The starting design is a 70-residue helical minibinder directed against a bacterial DUF1353 domain-containing protein. All structures here are models, and every statement about binding is a computed prediction rather than a measurement.

Target sequence: MKYREISKRKKSYNYELAETISIQTGILGCNVEIPKFVKLTPDGILTVFAGYAWDGASGIPDSKITRTASLIHDALYQLIREGLLSREQHRLAADNLFRDICIARGGNKTIAGIYWQGLRWFGEKATYPVKNDLEPVIEDKDIILRNVA

Starting binder sequence: EDLEELLEIKEGHSANIIQQIYRFARDNGFDKIFSLEFWANLSDEEIDELYEFVQLFNERKEEEEKEKKQ

This is the structural model for those sequences.
């Protein structure tokens, strides 16, 4: 996964996705999209478009492993915030996926389980709508197309 | 007791950091999965990361307690 660090101020996100990525989430039967940001198709493929900005999973230490897992998690939580996914059903799936991605990338299994429990205890608040949640972070197409070479 | 044995296993790390993680594990029911074998196999980087999580957890728990008193 290719991304850039963009942390400057409290208003700014910490990271920006450099190239569009897709991952099998196992969340089947949904056909939802936030244009230019994220897309989830019925076969469970989540696509996160280049330029997507995130600041890591709230309440989880920021490491190379958790930073990657938090991209997918934040994208799924954003779909919940927009009412496109079910908070009751899909927050659990997103939290499970965060843990599973951490383990798959070489994270400690027990620590990943603790992070999962933290998300279960405190993550629900982040699935409620906020103002200006969908503002674009990057407008420079050249950087987006080339910035991870 | 168990803390003293743990401090011997992680002699190269701050006792204050180990104590805070140990109390977190005991207070929140993680003592079974935070066995001595788990501790013995943790890297220094994993200890530091877990310590950061404990700090974040404590902050969130305090914030949640304030909101519930509202």
């Amino acid at each position: 996964m290719k991304y850039r660090e963009i942390s400057k101020r409290k208003k700014s996100y910490n990271y920006e996705l450099a190239e569009t990525i897709s991952i099998q989430t196992g969340i089947l039967g949904c056909n939802v999209e936030i244009p230019k940001f994220v897309k989830l198709t019925p076969d469970g493929i989540l696509t996160v478009f280049a330029g997507y900005a995130w600041d890591g999973a709230s309440g989880i230490p920021d490491s190379k492993i958790t930073r990657t897992a938090s991209l997918i998690h934040d994208a799924l939580y954003q779909l919940i915030r927009e009412g496109l996914l079910s908070r009751e059903q899909h927050r659990l799936a997103a939290d499970n996926l965060f843990r599973d991605i951490c383990i798959a990338r070489g994270g400690n299994k027990t620590i990943a389980g603790i992070y999962w429990q933290g998300l279960r205890w405190f993550g629900e608040k982040a699935t409620y709508p906020v103002k200006n949640d969908l503002e674009p972070v990057i407008e420079d197409k050249d950087i987006i197309l080339r910035n991870v070479a | 007791e168990d803390l003293e044995e743990l401090l011997e296993i992680k002699e190269g790390h701050s006792a204050n950091i180990i104590q805070q993680i140990y109390r977190f594990a005991r207070d929140n029911g993680f003592d079974k999965i935070f066995s001595l074998e788990f501790w013995a196999n943790l890297s220094d980087e994993e200890i530091d990361e877990l310590y950061e999580f404990v700090q974040l957890f404590n902050e969130r728990k305090e914030e949640e307690e304030k909101e519930k008193k509202q």

The binder covers a largely hydrophobic helical face of the target, from Thr110 to Lys125, and a neighboring loop containing Gly59, Ile60 and Pro61. The binder's fourth helix spans both features, with Phe53 and Leu56 against the loop, Phe57 against target Trp121 and Phe122, and Glu67 forming a salt bridge to target Lys125. Binder Phe24, Asn28, Phe30, Ile33, Phe34 and Phe38 flank the helical face. Each new design is compared with the template, the best design up to that point.

## Design 1

The replacements are Phe34Gln/Glu49Asp/Phe53Leu. Loop residue Phe34 rests on target Thr110 and Ile114, and Glu49 touches target Pro61 and hydrogen-bonds to Tyr115. Phe53 contacts target Ile60, Pro61, Ile114, Tyr115 and Gly118.

In silico, affinity declines sharply relative to the starting design. Gln34 makes no stable contact, Asp49 only grazes target Pro61, and Leu53 no longer reaches target Gly118. Losing two aromatic rings probably leaves the hydrophobic face less well covered.

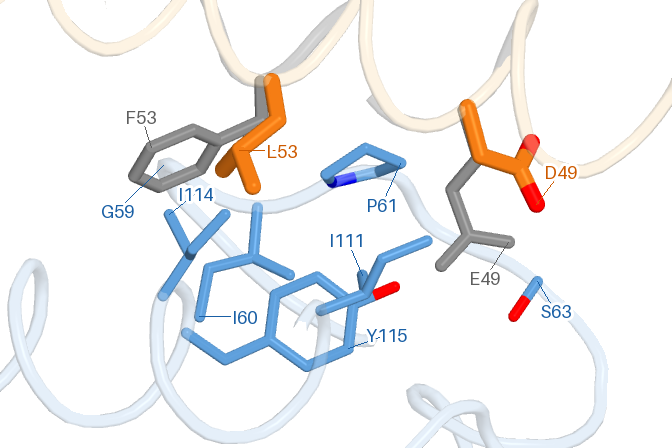
Phe53Leu and Glu49Asp near target Pro61, Ile114 and Tyr115, with old side chains gray, new ones orange and target residues blue. The close-ups each come from a single predicted structure, whose polar contacts are dashed; the text counts only contacts that most of the models share.

## Design 2

Phe53Val/Phe57Tyr/Arg60Ile changes three fourth-helix residues. Phe53 bridges the target's loop and helix, Phe57 lies on target Trp121 and Phe122, and Arg60 touches target Phe122 and hydrogen-bonds to the Gly59 backbone.

Introducing these replacements greatly lowers predicted affinity. Val53 loses target Ile60 and Gly118, and binder Ile60 retains only target Phe122. Tyr57 adds contacts, including a hydrogen bond to the target Ile114 backbone, but these may not compensate for the space left by the small valine.

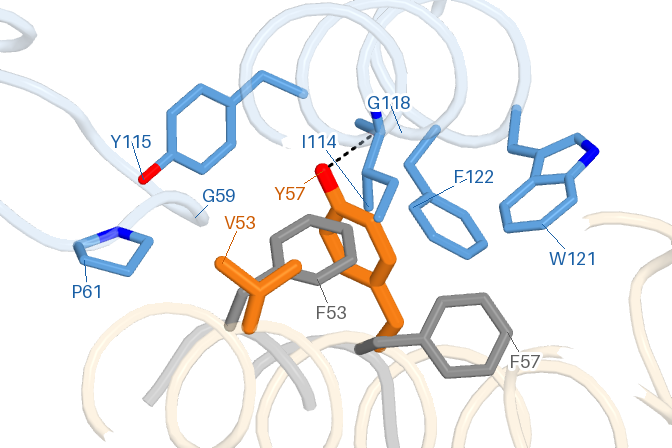
Phe53Val and Phe57Tyr beside target Pro61, Ile114, Gly118 and Trp121.

## Design 3

In Glu46Phe/Phe57Leu/Glu67Asp, the outgoing residues contact target Ile111, the Trp121 and Phe122 pair, and Lys125, respectively.

Modeled binding after these replacements is much reduced. The binder cannot be placed reliably, so the new contacts are unknown. Loss of aromatic packing at position 57 is one possible cause.

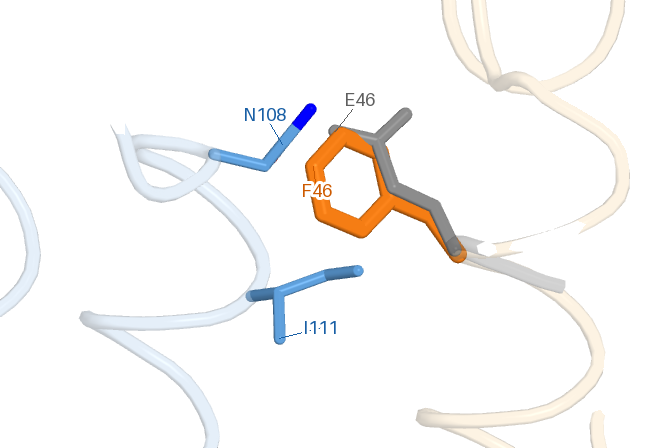
Glu46Phe beside target Asn108 and Ile111.

## Design 4

Glu49Gln/Phe53Tyr/Leu56Lys alters three binder residues that all touch target Pro61. Glu49 and Phe53 also meet target Tyr115, and Leu56 covers target Gly59 and Ile60.

The variant's computed affinity falls below the template's. Gln49 makes only glancing contacts, Tyr53 loses target Gly118, and Lys56 loses target Pro61. An added hydroxyl and a charged side chain may both suit this nonpolar patch poorly.

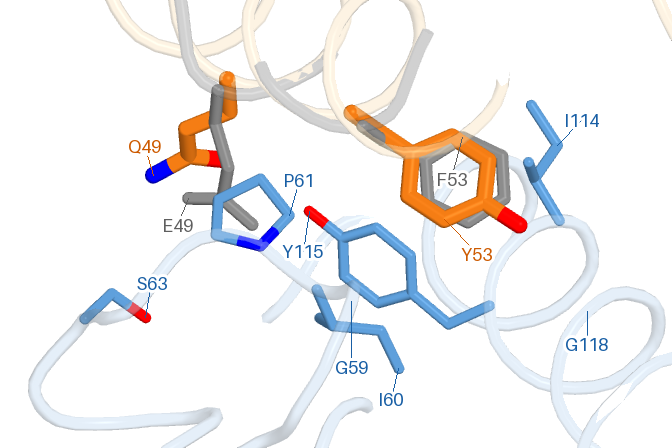
Phe53Tyr and Glu49Gln near target Pro61, Ser63, Tyr115 and Gly118.

## Design 5

The replacements are Asn41Thr/Glu49Asp/Arg60Gln. Asn41, in the third helix, has no stable target contact. Glu49 and Arg60 hydrogen-bond to target Tyr115 and the Gly59 backbone, respectively.

Introducing this set raises predicted affinity, and the design becomes the template. Both hydrogen bonds disappear, so neither seems essential. Thr41 makes no lasting contact, Asp49 brushes target Pro61, Ser63 and Tyr115, and Gln60 stays on target Phe122.

Elsewhere, binder Phe24 gains target Trp121 and binder Lys61 gains target Phe122, while Phe34 and Phe38 each lose a contact. The added packing may help, but no single replacement can be credited. The presence of Asp49 here also suggests that the phenylalanine replacements caused the decline in design 1.

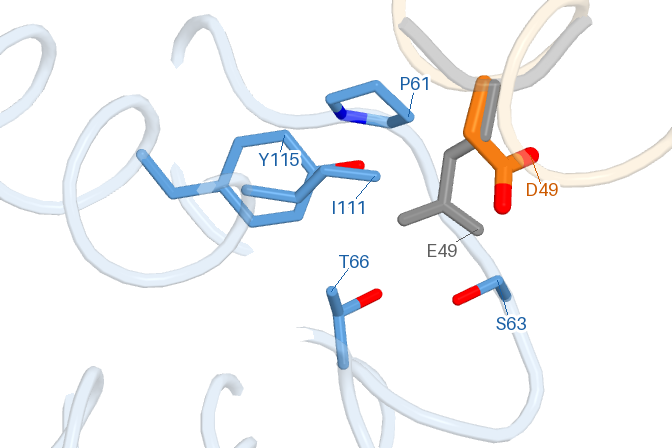
Glu49Asp near target Pro61, Ser63 and Tyr115.

## Design 6

Phe30Tyr/Glu52Ile/Phe53Trp is applied to the new template. Loop residue Phe30 lies against target Ile114, Gln117 and Trp121, Glu52 touches target Pro61, and Phe53 retains its original partners.

Binding is predicted to be reduced. Ile52 still meets target Pro61, but Tyr30 keeps only target Trp121, and Trp53 loses target Ile60 and Gly118. Binder Phe24 and Asn28 also lose their contacts, suggesting that the larger rings disturb a close fit.

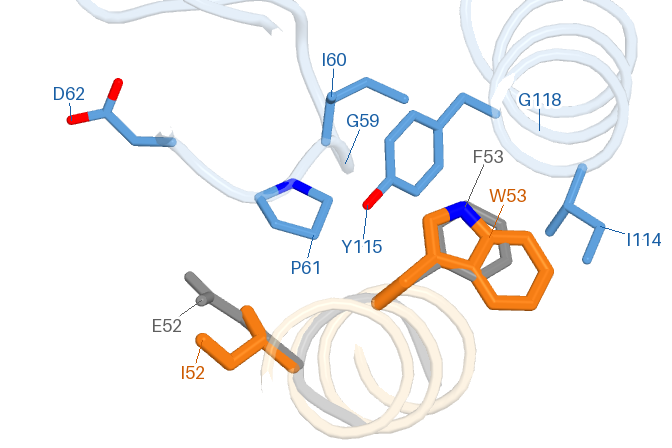
Phe53Trp and Glu52Ile around target Ile60, Pro61 and Tyr115.

## Design 7

Phe34Val/Glu46Arg/Gln60Val replaces residues that contact target Ile114, Ile111 and Phe122, respectively.

In silico, affinity drops far below the template's, and no dependable binding arrangement emerges. The smaller side chain at position 34, the charge reversal at 46 and valine's low helix propensity at 60 could each contribute.

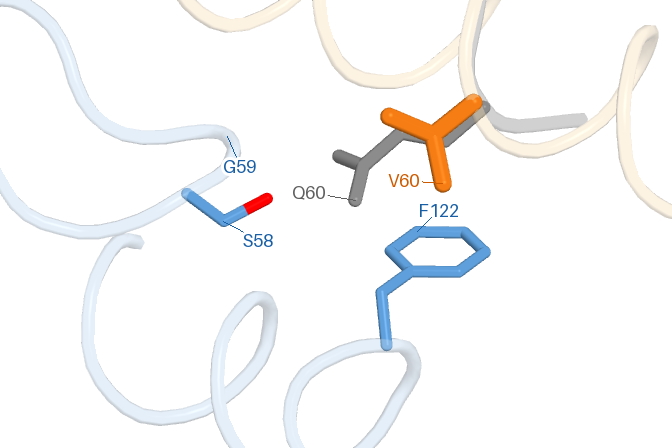
Gln60Val, overlaid on the template's pose, near target Ser58, Gly59 and Phe122.

## Design 8

The replacements are Phe30Val/Leu42Val/Gln60His. Phe30 covers target Ile114, Gln117 and Trp121, loop residue Leu42 grazes target Asn108 and Ile111, and Gln60 touches target Phe122.

Introducing them lowers the expected affinity. His60 keeps target Phe122, but Val30 loses target Gln117, and both Val42 and binder Leu50 lose target Ile111. Binder Phe34 and Phe38 regain contacts, so the shorter side chains may shift the packing without improving it.

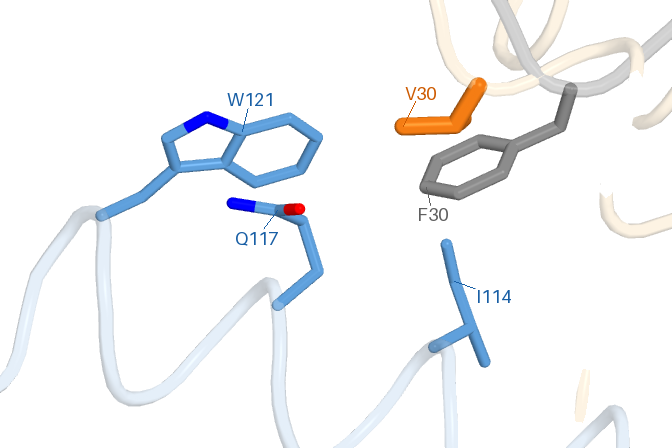
Phe30Val against target Ile114, Gln117 and Trp121.

## Design 9

Glu46Asn/Leu56Val/Glu67Arg spans the fourth helix. Glu46 contacts target Ile111, Leu56 covers target Gly59, Ile60 and Pro61, and Glu67 only lightly touches target Lys125 in this template.

Predicted binding is strongly reduced. Asn46 keeps its contact, but Val56 reaches only target Gly59, and Arg67 brings a positive charge near target Lys125. Poorer coverage of the loop and charge repulsion are both plausible causes.

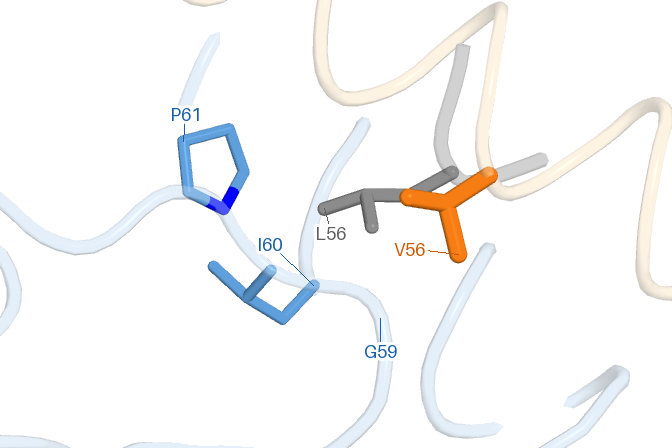
Leu56Val beside target Gly59, Ile60 and Pro61.

## Design 10

Leu6Ile/His13Phe/Lys68Ala changes the first helix, the following loop and the end of the fourth helix. None of the outgoing residues has a stable target contact.

The variant's computed affinity improves over the template's, and it becomes the new template. The incoming residues also make no stable target contact, so contacts do not explain the gain. An indirect effect on the binder's fold is possible.

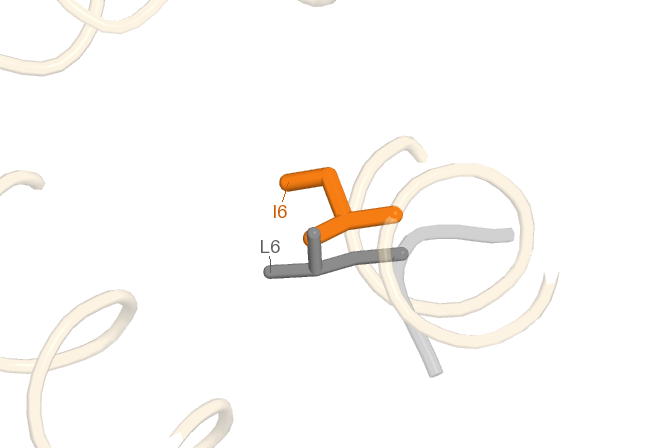
Leu6Ile, with no target residue close enough to be drawn.

## Design 11

The replacements are Phe30Ile/Leu50Ile/Phe53Gln. Phe30 and Phe53 both contact target Ile114, among their other partners, and Leu50 rests on target Ile111.

Introducing this set sharply lowers predicted affinity and leaves the binder's placement uncertain. Removing two rings while putting a polar amide at the center of the interface probably undermines the hydrophobic packing.

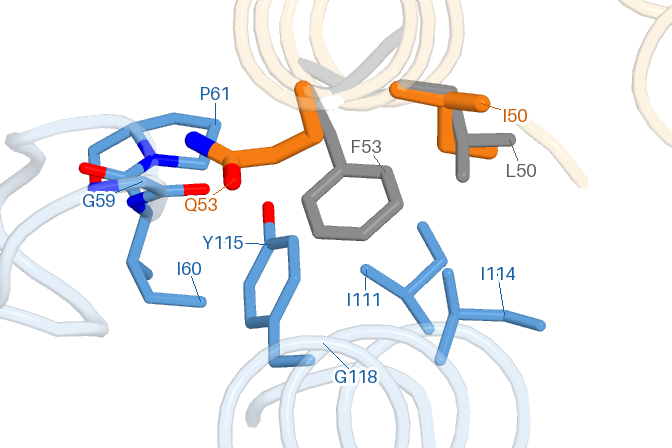
Phe53Gln and Leu50Ile, overlaid on the template's pose, near target Pro61, Ile111, Ile114 and Tyr115.

## Design 12

Glu46Gln/Phe53Ile/Lys61Pro again alters the fourth helix. Glu46 touches target Ile111, Phe53 joins the target's loop and helix, and Lys61 skims target Phe122.

Modeled binding is greatly reduced, with no reliable model of the complex. Proline lacks the backbone hydrogen needed within a helix, so binder Pro61 may distort it, adding to the loss of the ring at position 53.

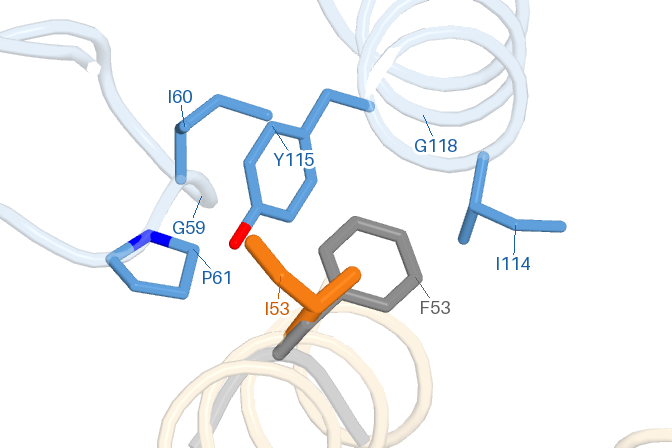
Phe53Ile, overlaid on the template's pose, near target Ile60, Pro61, Tyr115 and Gly118.

## Design 13

Phe30Trp/Phe38Gln/Phe57Lys replaces three phenylalanines. Phe30 meets target Ile114, Gln117 and Trp121, third-helix Phe38 rests on target Thr110, and Phe57 contacts target Trp121 and Phe122.

In silico, affinity declines steeply. Trp30 keeps the same partners, although binder Phe24 loses target Ile114. Gln38 hydrogen-bonds to target Thr110 through backbone, while Lys57 bonds to the target Gly59 backbone and loses Trp121. The new polar contacts appear to be a poor exchange for aromatic packing.

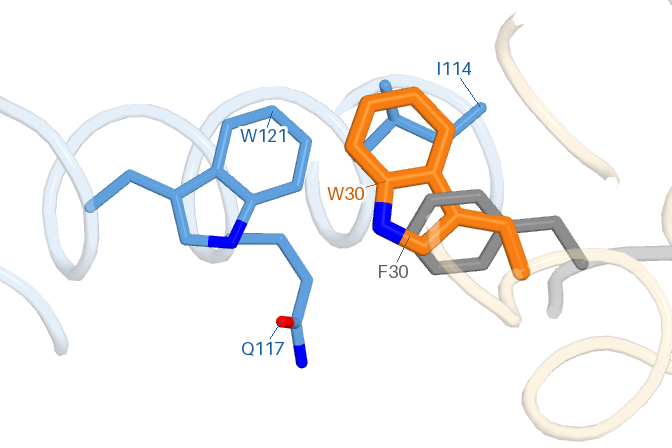
Phe30Trp against target Ile114, Gln117 and Trp121.

## Design 14

The replacements are Phe38Trp/Glu45Ala/Leu56Gln. Phe38 touches target Thr110, Glu45 has no stable target contact, and Leu56 lies along target Gly59, Ile60 and Pro61.

Introducing them lowers predicted affinity by a wide margin. Trp38 hydrogen-bonds to target Asn108 and Thr110 and reaches Ile111, while Ala45 makes no lasting contact. Gln56 bonds to the target Gly59 backbone but loses Ile60 and Pro61. As with lysine and valine at this position, uncovering the target proline may be costly.

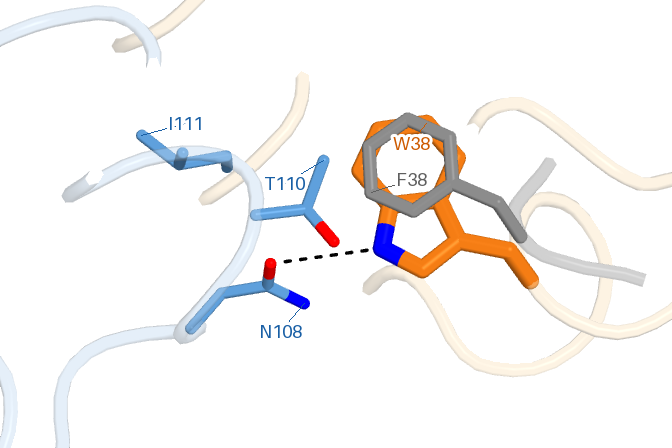
Phe38Trp beside target Asn108, Thr110 and Ile111.

## Design 15

Ile33Phe/Leu42Gln/Glu46Lys affects one end of the site. Loop residue Ile33 rests on target Thr110, Leu42 brushes target Asn108 and Ile111, and Glu46 contacts target Ile111.

Binding is predicted to be much reduced, and the binder finds no convincing position. Every design that replaces Glu46 has fared much worse, which hints that its charge or shape matters, although it is never changed alone.

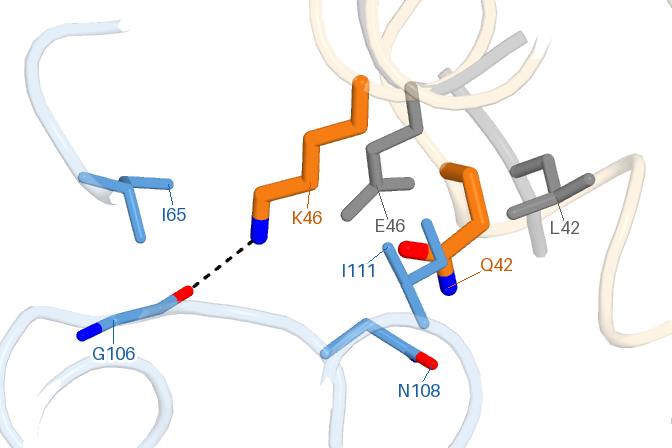
Glu46Lys and Leu42Gln near target Gly106, Asn108 and Ile111.

## Design 16

In Leu42Ala/Glu52Ile/Phe53Ile, Leu42 starts in light contact with target Asn108 and Ile111, Glu52 touches target Pro61, and Phe53 spans the target's loop and helix.

The variant's computed affinity falls far below the template's. Ala42 loses contact, Ile52 stays on target Pro61, and Ile53 retains only target Pro61 and Tyr115. Binder Phe57 picks up target Ile114 and Gly118, but this apparently cannot replace the missing ring.

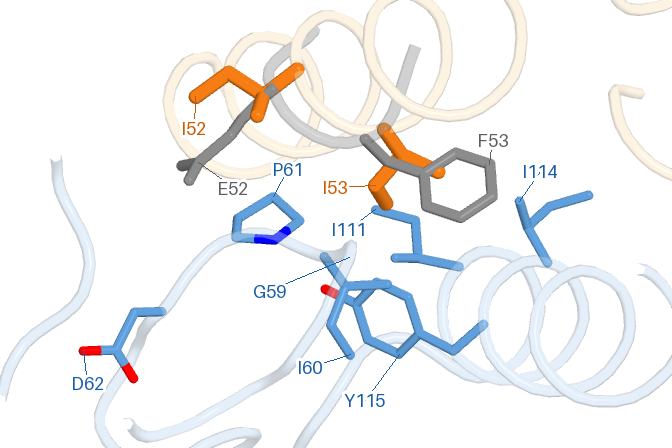
Phe53Ile and Glu52Ile near target Ile60, Pro61, Ile114 and Tyr115.

## Final design and target preferences

Design 10 is the best overall, carrying Leu6Ile/His13Phe/Asn41Thr/Glu49Asp/Arg60Gln/Lys68Ala. Its interface is modeled with confidence, and its predicted affinity exceeds that of the starting design.

Final binder sequence: EDLEEILEIKEGFSANIIQQIYRFARDNGFDKIFSLEFWATLSDEEIDDLYEFVQLFNEQKEEEEKEAKQ

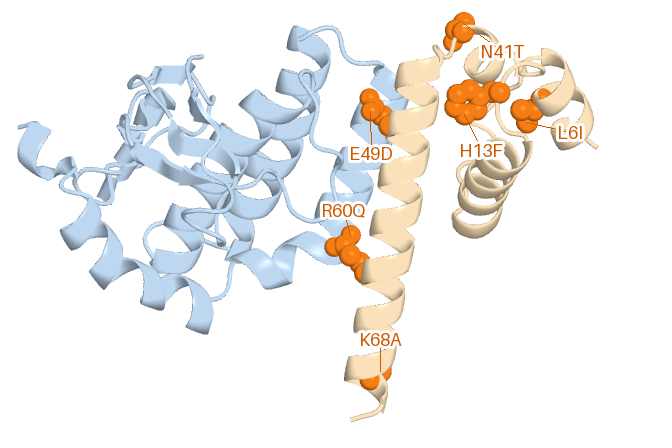
The final complex, with the target pale blue, the binder pale orange and side chains that differ from the start as orange spheres.

The predictions favor a closely fitted hydrophobic interface, although the grouped replacements leave individual contributions uncertain. Binder position 53 appears to need phenylalanine, the only residue modeled there that reaches target Ile60, Pro61, Ile114, Tyr115 and Gly118 together. Smaller, larger and more polar alternatives all occur in poorer designs. Leucine is favored at binder position 56 to cover the target loop, and phenylalanine at 57 to meet target Trp121 and Phe122.

Binder Phe24, Phe30, Ile33, Phe34, Phe38 and Leu50 complete the nonpolar cover over target Thr110, Ile111, Ile114 and Trp121. At the margins, the predictions favor keeping binder Leu42 and Glu46 near target Ile111, and Glu67 opposite target Lys125, while positions 49 and 60 accept shorter polar residues. They argue against trading hydrophobic packing for hydrogen bonds, resizing the interface rings, inserting proline into the fourth helix, or placing a positive charge beside target Lys125.